Edits to an antibody Fv against ClpS

The target was the ATP-dependent Clp protease adaptor ClpS from Chitinophagales.

Target sequence: METEVLPIEKVAGPDTTGGARVILFNDDYHTFDEVIYQLILAINCSYKVGEKMAQTVHTEGKCLVYVGPMEECLSVSAILEEIDLKTQIDFD

Starting Fv, with the heavy chain (HC) and light chain (LC) each numbered sequentially: VH: DVQLVESGGGLVQPGGSRKLSCAASGFTFSDYPFHWVRQAPEMGLEWVAYINDKGSVKYYGDTVKGRFTISRDNPKNTLFLQMTSLRSEDTAMYYCARVMDTDRYGTFAMAYWGQGTSVTVSS VL: NIMLTQSPSSLAVSAGERVTMSCKSTQSLLTYFGQINDLAWYQQKPGQSPKLLIYWGSTRYSGVPDRFTGSGSGTDFTLTINSVQPEDLAVYYCHQTMFPSTFGGGTKLEIK

Folding the sequences together gives this model.
Amino acid sequence: METEVLPIEKVAGPDTTGGARVILFNDDYHTFDEVIYQLILAINCSYKVGEKMAQTVHTEGKCLVYVGPMEECLSVSAILEEIDLKTQIDFD
Amino acid sequence: DVQLVESGGGLVQPGGSRKLSCAASGFTFSDYPFHWVRQAPEMGLEWVAYINDKGSVKYYGDTVKGRFTISRDNPKNTLFLQMTSLRSEDTAMYYCARVMDTDRYGTFAMAYWGQGTSVTVSS
Amino acid sequence: NIMLTQSPSSLAVSAGERVTMSCKSTQSLLTYFGQINDLAWYQQKPGQSPKLLIYWGSTRYSGVPDRFTGSGSGTDFTLTINSVQPEDLAVYYCHQTMFPSTFGGGTKLEIK
């Protein structure tokens, strides 16, 4: 007998899928073009959105760059950290 | 005076490997990002790769991603391009190029170019 | 990727004539909050490496003669040579400097 003994995959509802956030922190090292391009690679944003996020990081020390399921936030953080950008994943 | 001198080109068989060098002088090498740019015979310019001043950021053109590796040895003022899995379409003159300035908001136009080194991939 | 289309592919003029050539981008090259264009122009004479002429769309690089003028913005750019000299025989390339960086196909200028 082949029963589906695996747990039913949890389908995240709105309340569970929007709980994680990726924060990008400033450094004095990376150029704006490096930060912008890495954001485009990580979150598939437009150049203008990446540019605004990079400016926010520069002027305010940090910027929220992604909201979504934890698995996606981990992927975003990993891509950003490939070039030694500093990130943090927040829950709530 | 800024001087960039490429070397390491030559004839190589398809599927082979080649490591290009770019020797730099006349400026503080470790302050600057670099590019590799290539030009196939009778063709235009194609951007190949980028490396930042510390070597911690590397970007590649789609046609070479996964096959080429840019690197630098800052104490030796030398930039490298390691090429593997070479194909006939990689036949080109390869240039190293230094950006104009290092300002975070500055232009990244390629103000200084070497003379190039030729790579021919032929069976 | 941002593609750059240059036209014409080639042209021939007499010395002293005015020449214009075009570079068109598939996306706007205005960056830094609409303040600068990430577009450069290069001259490549036969058998030589490229040489930077213009950056930021219209700013002449140091040592470049004032007969070379860059103009345009956003997606449409023009290089003008106001009075062509014999030494201007070259291929001219436009270049967008964002990542990933791309070049136009070039415009070949010949002197009759």

All structures here were computed, so every effect on binding is a prediction rather than a measurement.

1. The first mutant made LC T31I+F33I in CDR-L1 of the starting design, the initial reference. LC T31 had rested on target Y47, while LC F33 lay against target E51 and Q55 and had a backbone hydrogen bond to E51. Predicted binding was much weaker. The model could not place the mutant reliably. Two branched aliphatic side chains may have fitted this largely polar surface poorly, but their effects could not be separated.

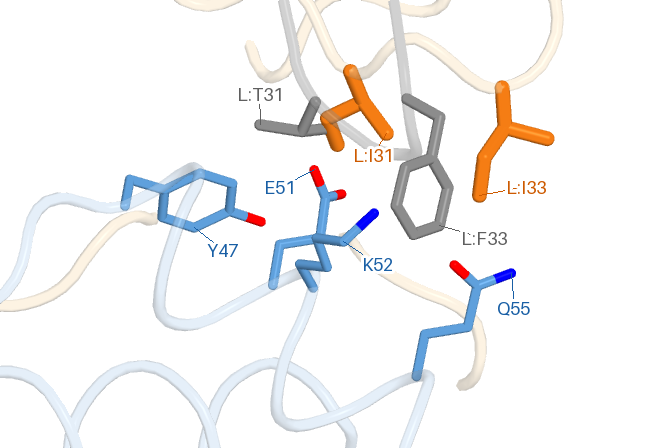
LC T31I+F33I near target Y47, E51, K52 and Q55, with old side chains in gray, new ones in orange and target residues in blue. Here and below, any dashes link polar atoms that lie close in one sampled model; the description keeps to bonds found in a majority of the models.

2. HC D53Y changed a CDR-H2 aspartate that lay against target Y29 and hydrogen bonded to it. Predicted affinity decreased sharply. No dependable complex emerged, though a plausible explanation is that a large ring could not reproduce the bond made by the short carboxylate in the space beside Y29.

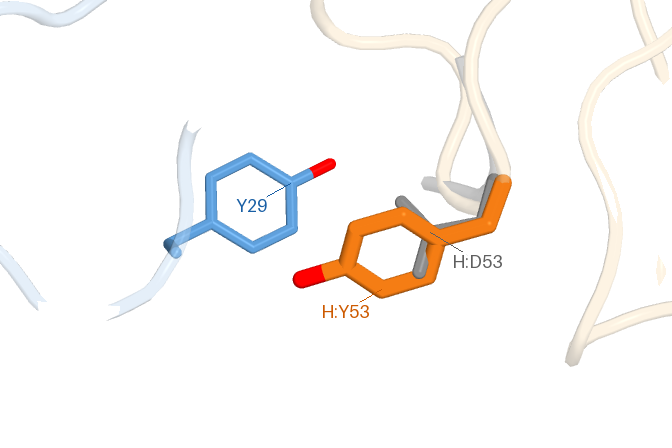
HC D53Y beside target Y29.

3. In CDR-H3, HC F108D replaced a ring that covered target T31 and D33. The edit was predicted to impair binding severely, and the binding mode became uncertain. Aspartate would both remove a broad packing surface and bring a negative charge toward target D33, either of which could have been costly.

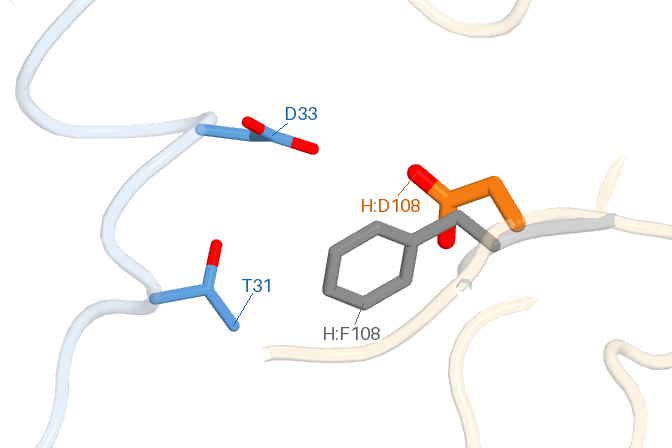
HC F108D with target T31 and D33.

4. HC Y59L+F108L exchanged two aromatic residues for leucine. HC Y59, in CDR-H2, had leaned on target Y37 and hydrogen bonded to target Q38 and the E34 backbone, while HC F108 had covered target T31 and D33. By the model, this mutant was far less likely to bind, and it had no convincing orientation on ClpS. Leucine lacks both a flat face and tyrosine's hydroxyl, so hydrophobicity alone was probably insufficient at one or both sites.

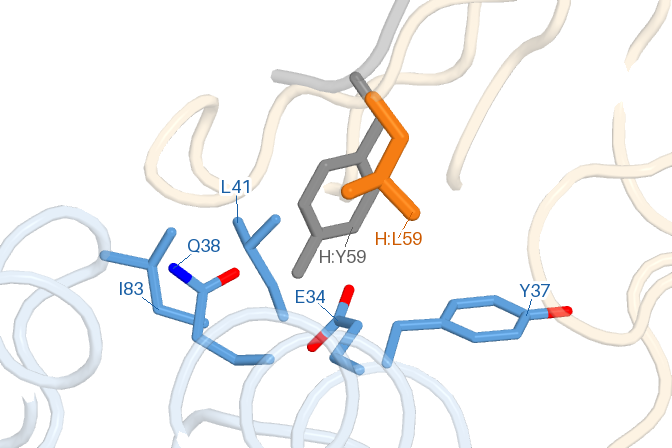
The HC Y59L edit among target E34, Y37, Q38, L41 and I83.

5. LC M98R altered the CDR-L3 methionine that sat against target Y47. Predicted affinity increased, and this mutant became the reference. Arginine kept the Y47 contact. Nearby, LC Y32 settled against target E51, LC T31 left Y47, and LC F33 lost its backbone bond to E51. Arginine may have suited the site because it can lie along a tyrosine ring while adding positive charge near an acidic surface.

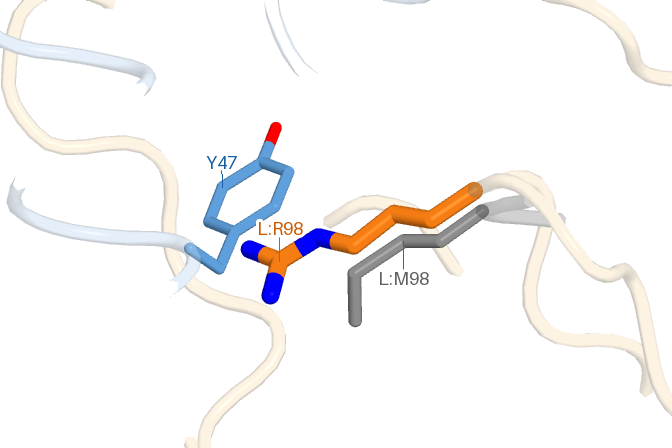
LC M98R beside target Y47.

6. LC T31L changed a threonine that now only grazed target E51. Predicted binding became much weaker, with no trustworthy structure to inspect. The loss of so slight a contact did not explain the result. A small polar residue may have been needed to hold the shape of CDR-L1, which would also fit the isoleucine in mutant 1.

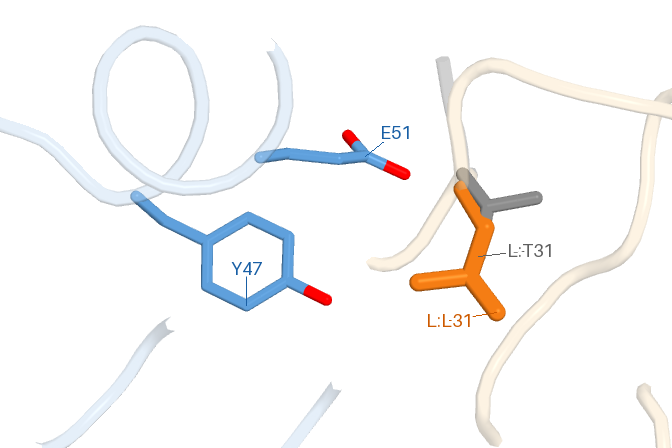
LC T31L near target Y47 and E51.

7. HC K54R swapped one basic residue for another where CDR-H2 rested on target Y29. Predicted affinity was essentially unchanged, so the reference kept its lysine. Arginine met Y29 too, and elsewhere LC F99 picked up contact with target E34. Both side chains are long, flexible and positive, which probably made them interchangeable against this ring.

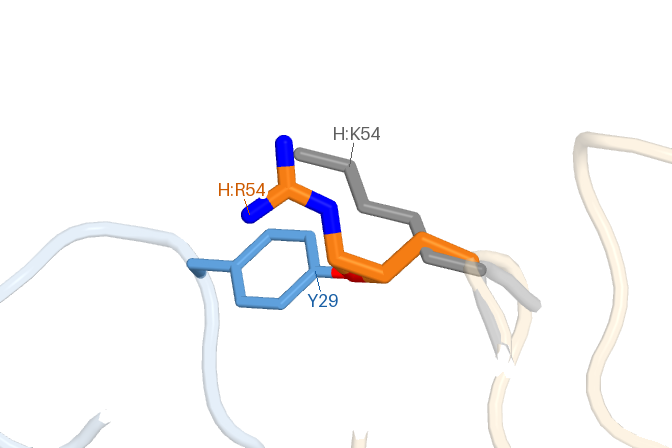
HC K54R beside target Y29.

8. HC S56N enlarged a CDR-H2 serine at the fringe of target E82, I83 and D84. This was predicted to impair binding greatly. The model found no secure placement for the mutant, and the serine's faint contacts offered no clear explanation. The larger amide may have been hard to accommodate in this version of the interface.

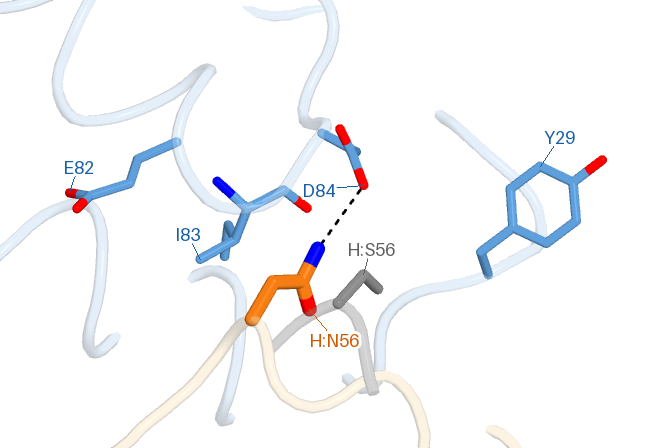
HC S56N near target Y29, E82, I83 and D84.

9. LC R98I replaced the arginine lying against target Y47. The mutant was much less likely to bind, by the model, and its contacts could not be assigned with confidence. Methionine and arginine had both reached the tyrosine with long, flexible side chains. Isoleucine is shorter and branches next to the backbone, so it may have lacked the reach or the shape.

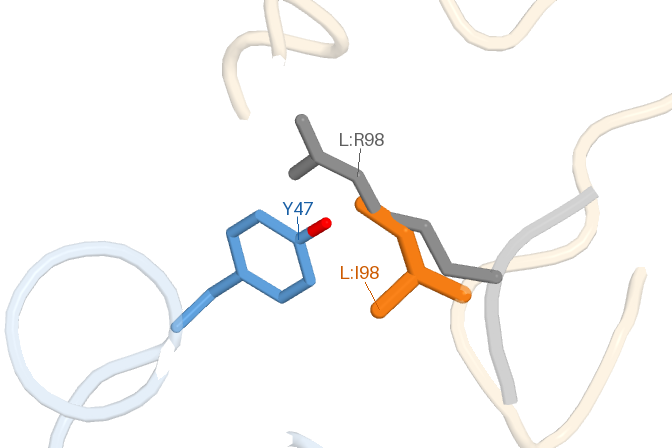
LC R98I beside target Y47.

10. HC K54V put valine in place of the lysine that touched target Y29. Predicted affinity decreased steeply, and no well-defined complex remained. Given that arginine had been tolerated, the position seemed to need length, positive charge or both, and valine supplies neither.

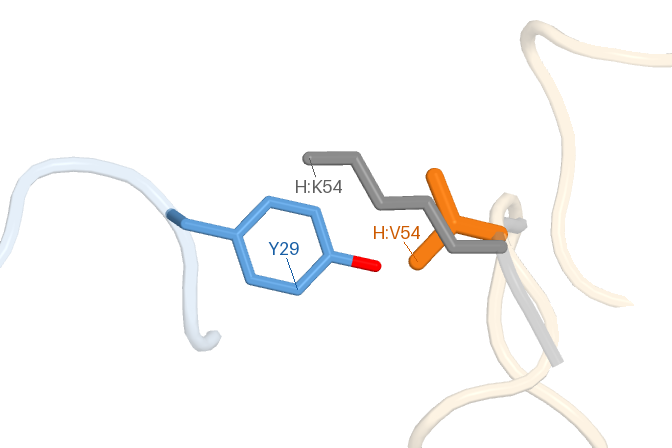
HC K54V beside target Y29.

11. LC Y32E changed a CDR-L1 tyrosine that lay against target E51 and held it through a backbone hydrogen bond. The edit was predicted to improve binding, and it joined LC M98R in the reference. The backbone bond survived, and LC F33 regained its own bond to E51. The new glutamate sat close to that negatively charged residue, which would ordinarily be unfavorable. The restored bond, perhaps helped by the nearby target lysines K48 and K52, may have outweighed the repulsion.

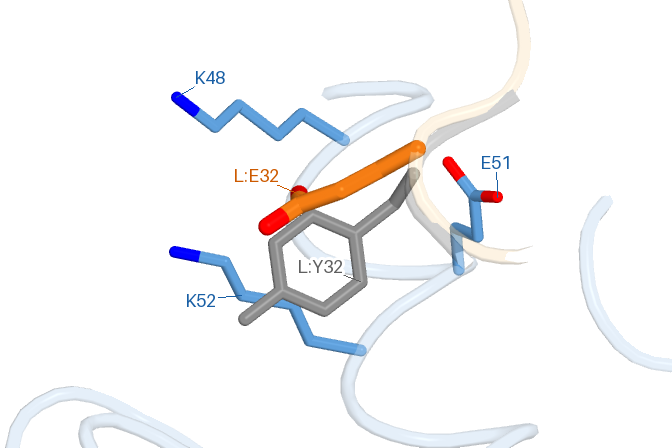
LC Y32E among target K48, E51 and K52.

12. The next mutant was HC S56N + LC D38S. HC S56 had skimmed target E82, I83 and D84, and LC D38, in CDR-L1, had held a negative charge close to target D33. Predicted binding was stronger, and both edits were carried into the reference. HC N56 hydrogen bonded to target D84, while LC S38 had no consistent partner. HC Y59, HC R104 and LC F33 gained packing against target E34, D28 and F32, respectively. HC F108 drew away from target T31, and LC F33 no longer lay against target E51 and K52. Relief of charge repulsion may have let the interface settle so that the asparagine became useful. However, LC D38S was never tested alone, and LC Y32E had also arrived since mutant 8, so no single edit could take the credit.

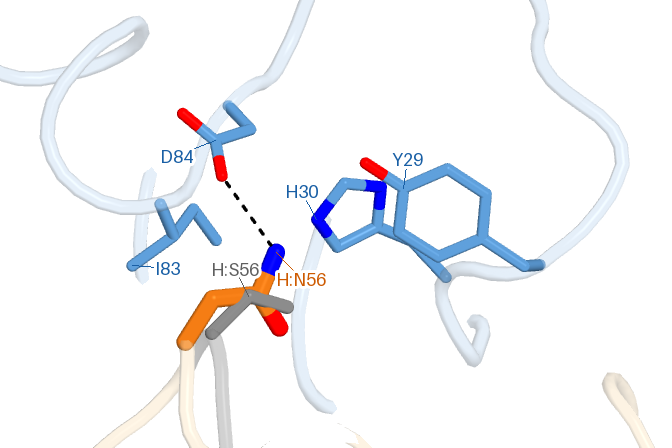
The HC S56N edit with target Y29, H30, I83 and D84.

13. LC P100K replaced the CDR-L3 proline seated on target Y37. A large decrease in predicted affinity followed. Lysine still touched Y37, and LC R98 even gained a salt bridge to target E51, but HC Y50 lost its packing against target E34 and LC F33 lost its backbone bond to E51. Proline's rigidity probably helped to position the surrounding contacts, and a new ion pair did not appear to make up for it.

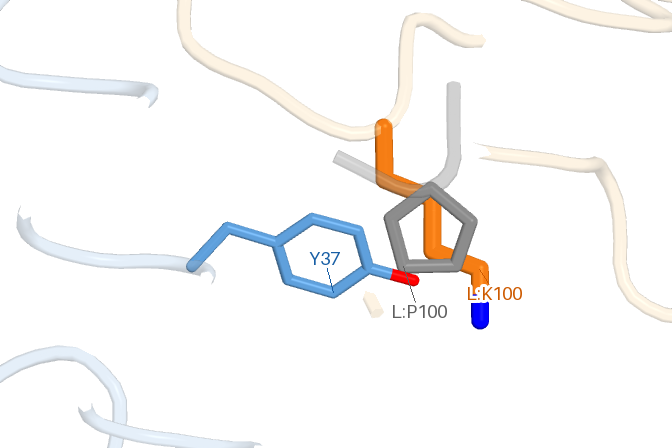
LC P100K beside target Y37.

14. HC Y105M changed a CDR-H3 tyrosine that nestled against target F32 and H58 and hydrogen bonded to H58. Predicted binding stayed about the same, and the edit was not kept. Methionine contacted both rings without the hydrogen bond, and HC R104 gained contact with target Y29. Covering this aromatic patch seemed to matter more than the hydroxyl did.

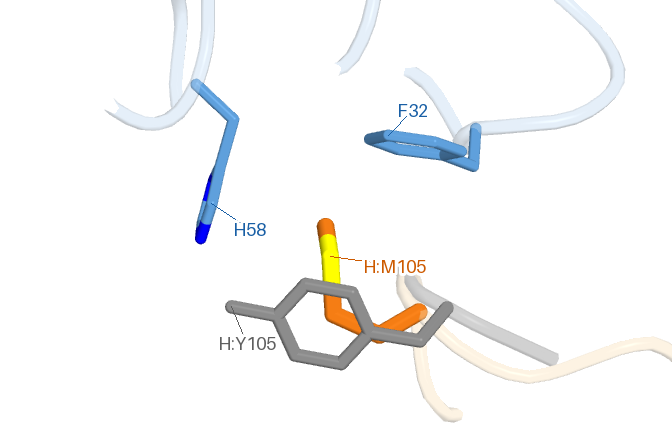
HC Y105M with target F32 and H58.

15. LC F99M+P100W altered adjacent CDR-L3 residues. LC F99 had spread across target D33, E34 and Y37, and LC P100 had also met Y37. Together the edits were predicted to impair binding heavily, leaving the docking unresolved. Losing the proline may have been enough, as mutant 13 suggested, but the missing phenyl ring or the bulk of tryptophan could also have contributed.

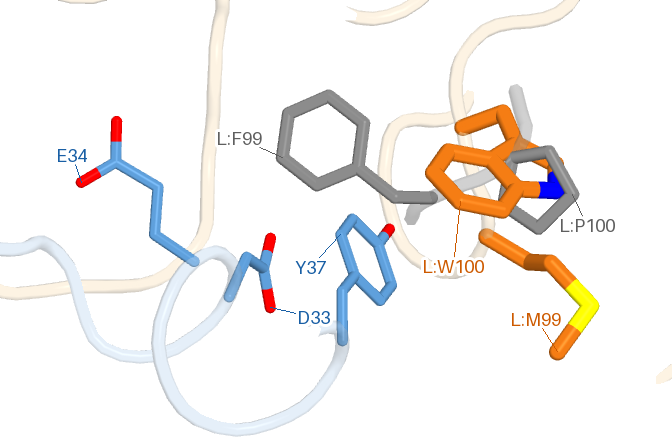
LC F99M+P100W near target D33, E34 and Y37.

16. LC T97H changed a CDR-L3 threonine that made only glancing contact with target D33. By the model, the mutant was about as likely to bind as the reference, which was retained. Histidine also just brushed D33, while HC Y50 lost its packing against target E34 and HC Y105 lost its hydrogen bond to target H58. The position was probably too peripheral for the larger side chain to add anything.

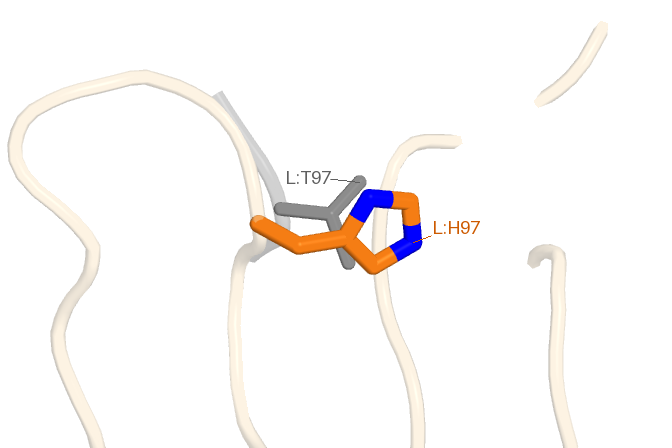
Close-up of LC T97H.

17. HC Y50N shortened a CDR-H2 tyrosine that both pressed against target E34 and hydrogen bonded to it. Predicted binding was far weaker, and the model gave no reliable arrangement of the complex. Asparagine can donate a hydrogen bond, but it probably could not reach the glutamate or fill the space left by the ring.

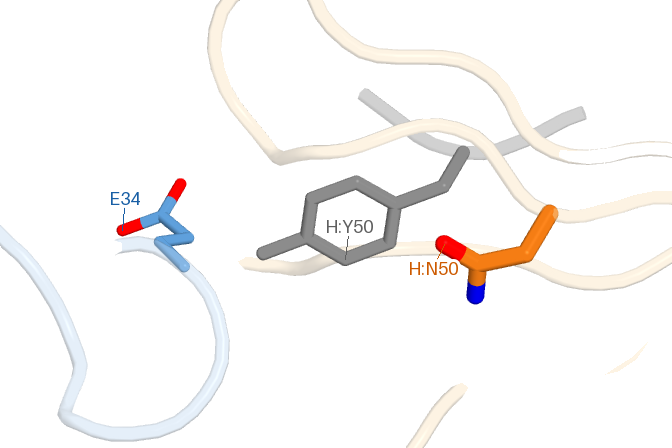
HC Y50N beside target E34.

18. HC R104K+Y105F made two conservative changes in CDR-H3. HC R104 had hydrogen bonded to the backbone of target D27 and H30, touched D28 and shared a backbone-to-backbone bond with F32. HC Y105 had contacted target F32 and H58, with a hydrogen bond to the latter. Predicted affinity hardly moved, and the reference stood. Lysine kept the D27 and F32 bonds, gave up H30 and D28, bonded to target N26 and lay against F32. Phenylalanine still covered F32 and H58. The target loop apparently accepted another long, positive donor, and the tyrosine hydroxyl again looked dispensable.

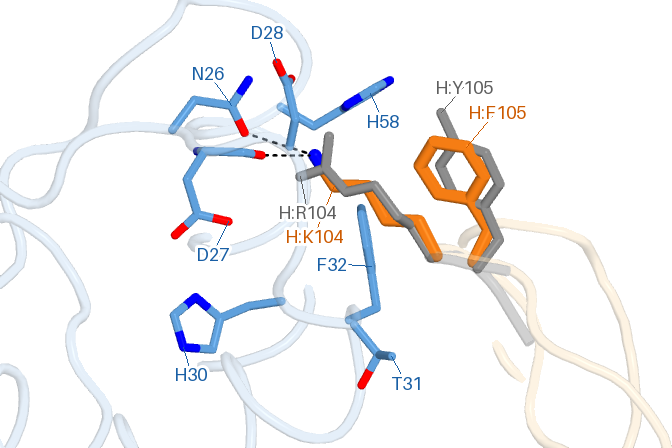
HC R104K+Y105F with target N26, D27, D28, H30, F32 and H58.

The best design overall was mutant 12, which carried HC S56N and LC Y32E+D38S+M98R. Its predicted binding was much stronger than that of the starting Fv, and its interface was modeled with confidence.

Final sequence: VH: DVQLVESGGGLVQPGGSRKLSCAASGFTFSDYPFHWVRQAPEMGLEWVAYINDKGNVKYYGDTVKGRFTISRDNPKNTLFLQMTSLRSEDTAMYYCARVMDTDRYGTFAMAYWGQGTSVTVSS VL: NIMLTQSPSSLAVSAGERVTMSCKSTQSLLTEFGQINSLAWYQQKPGQSPKLLIYWGSTRYSGVPDRFTGSGSGTDFTLTINSVQPEDLAVYYCHQTRFPSTFGGGTKLEIK

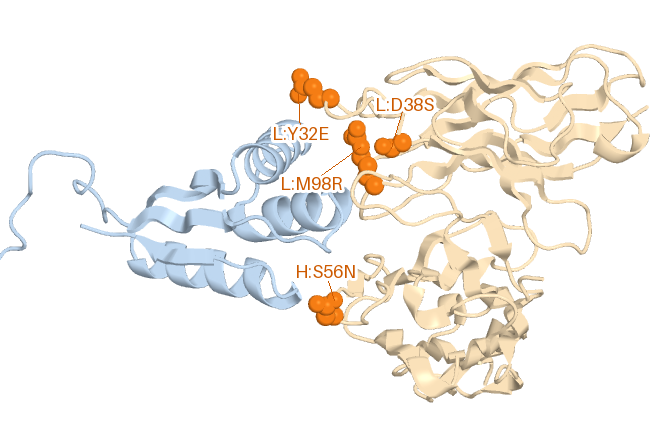
The whole final complex, with ClpS in pale blue, the Fv in pale orange and the side chains changed from the start as orange spheres.

The predictions favor a binder that meets the target helix around D33, E34, Y37 and Q38 with rings. That means tyrosines at HC 50 and HC 59 for combined packing and hydrogen bonding, phenylalanine at LC 99 and proline at LC 100. The evidence is most direct for HC Y50 and LC P100, since the other two were changed only in pairs. HC F108 and HC D53 are also best retained: replacing either sharply weakened predicted binding early on, although neither was among the main final contacts.

Around that core, the predictions favor long, positive side chains: lysine or arginine at HC 54 against target Y29, arginine at HC 104 along the target loop (or lysine, tested only alongside HC Y105F), and arginine at LC 98, which both touched and hydrogen bonded to target Y47 in the final model. HC 105 appears to need mainly a sizable hydrophobic surface against target F32 and H58. In CDR-L1, the favored arrangement has LC E32 and F33 holding target E51 through backbone bonds. Asparagine at HC 56, bonded to target D84, was favored only with LC E32 present and a neutral serine at LC 38.

The predictions argue against acidic side chains facing target D33, short branched residues at HC 54 or LC 98, larger aliphatic residues at LC 31, and loss of the CDR-L3 proline.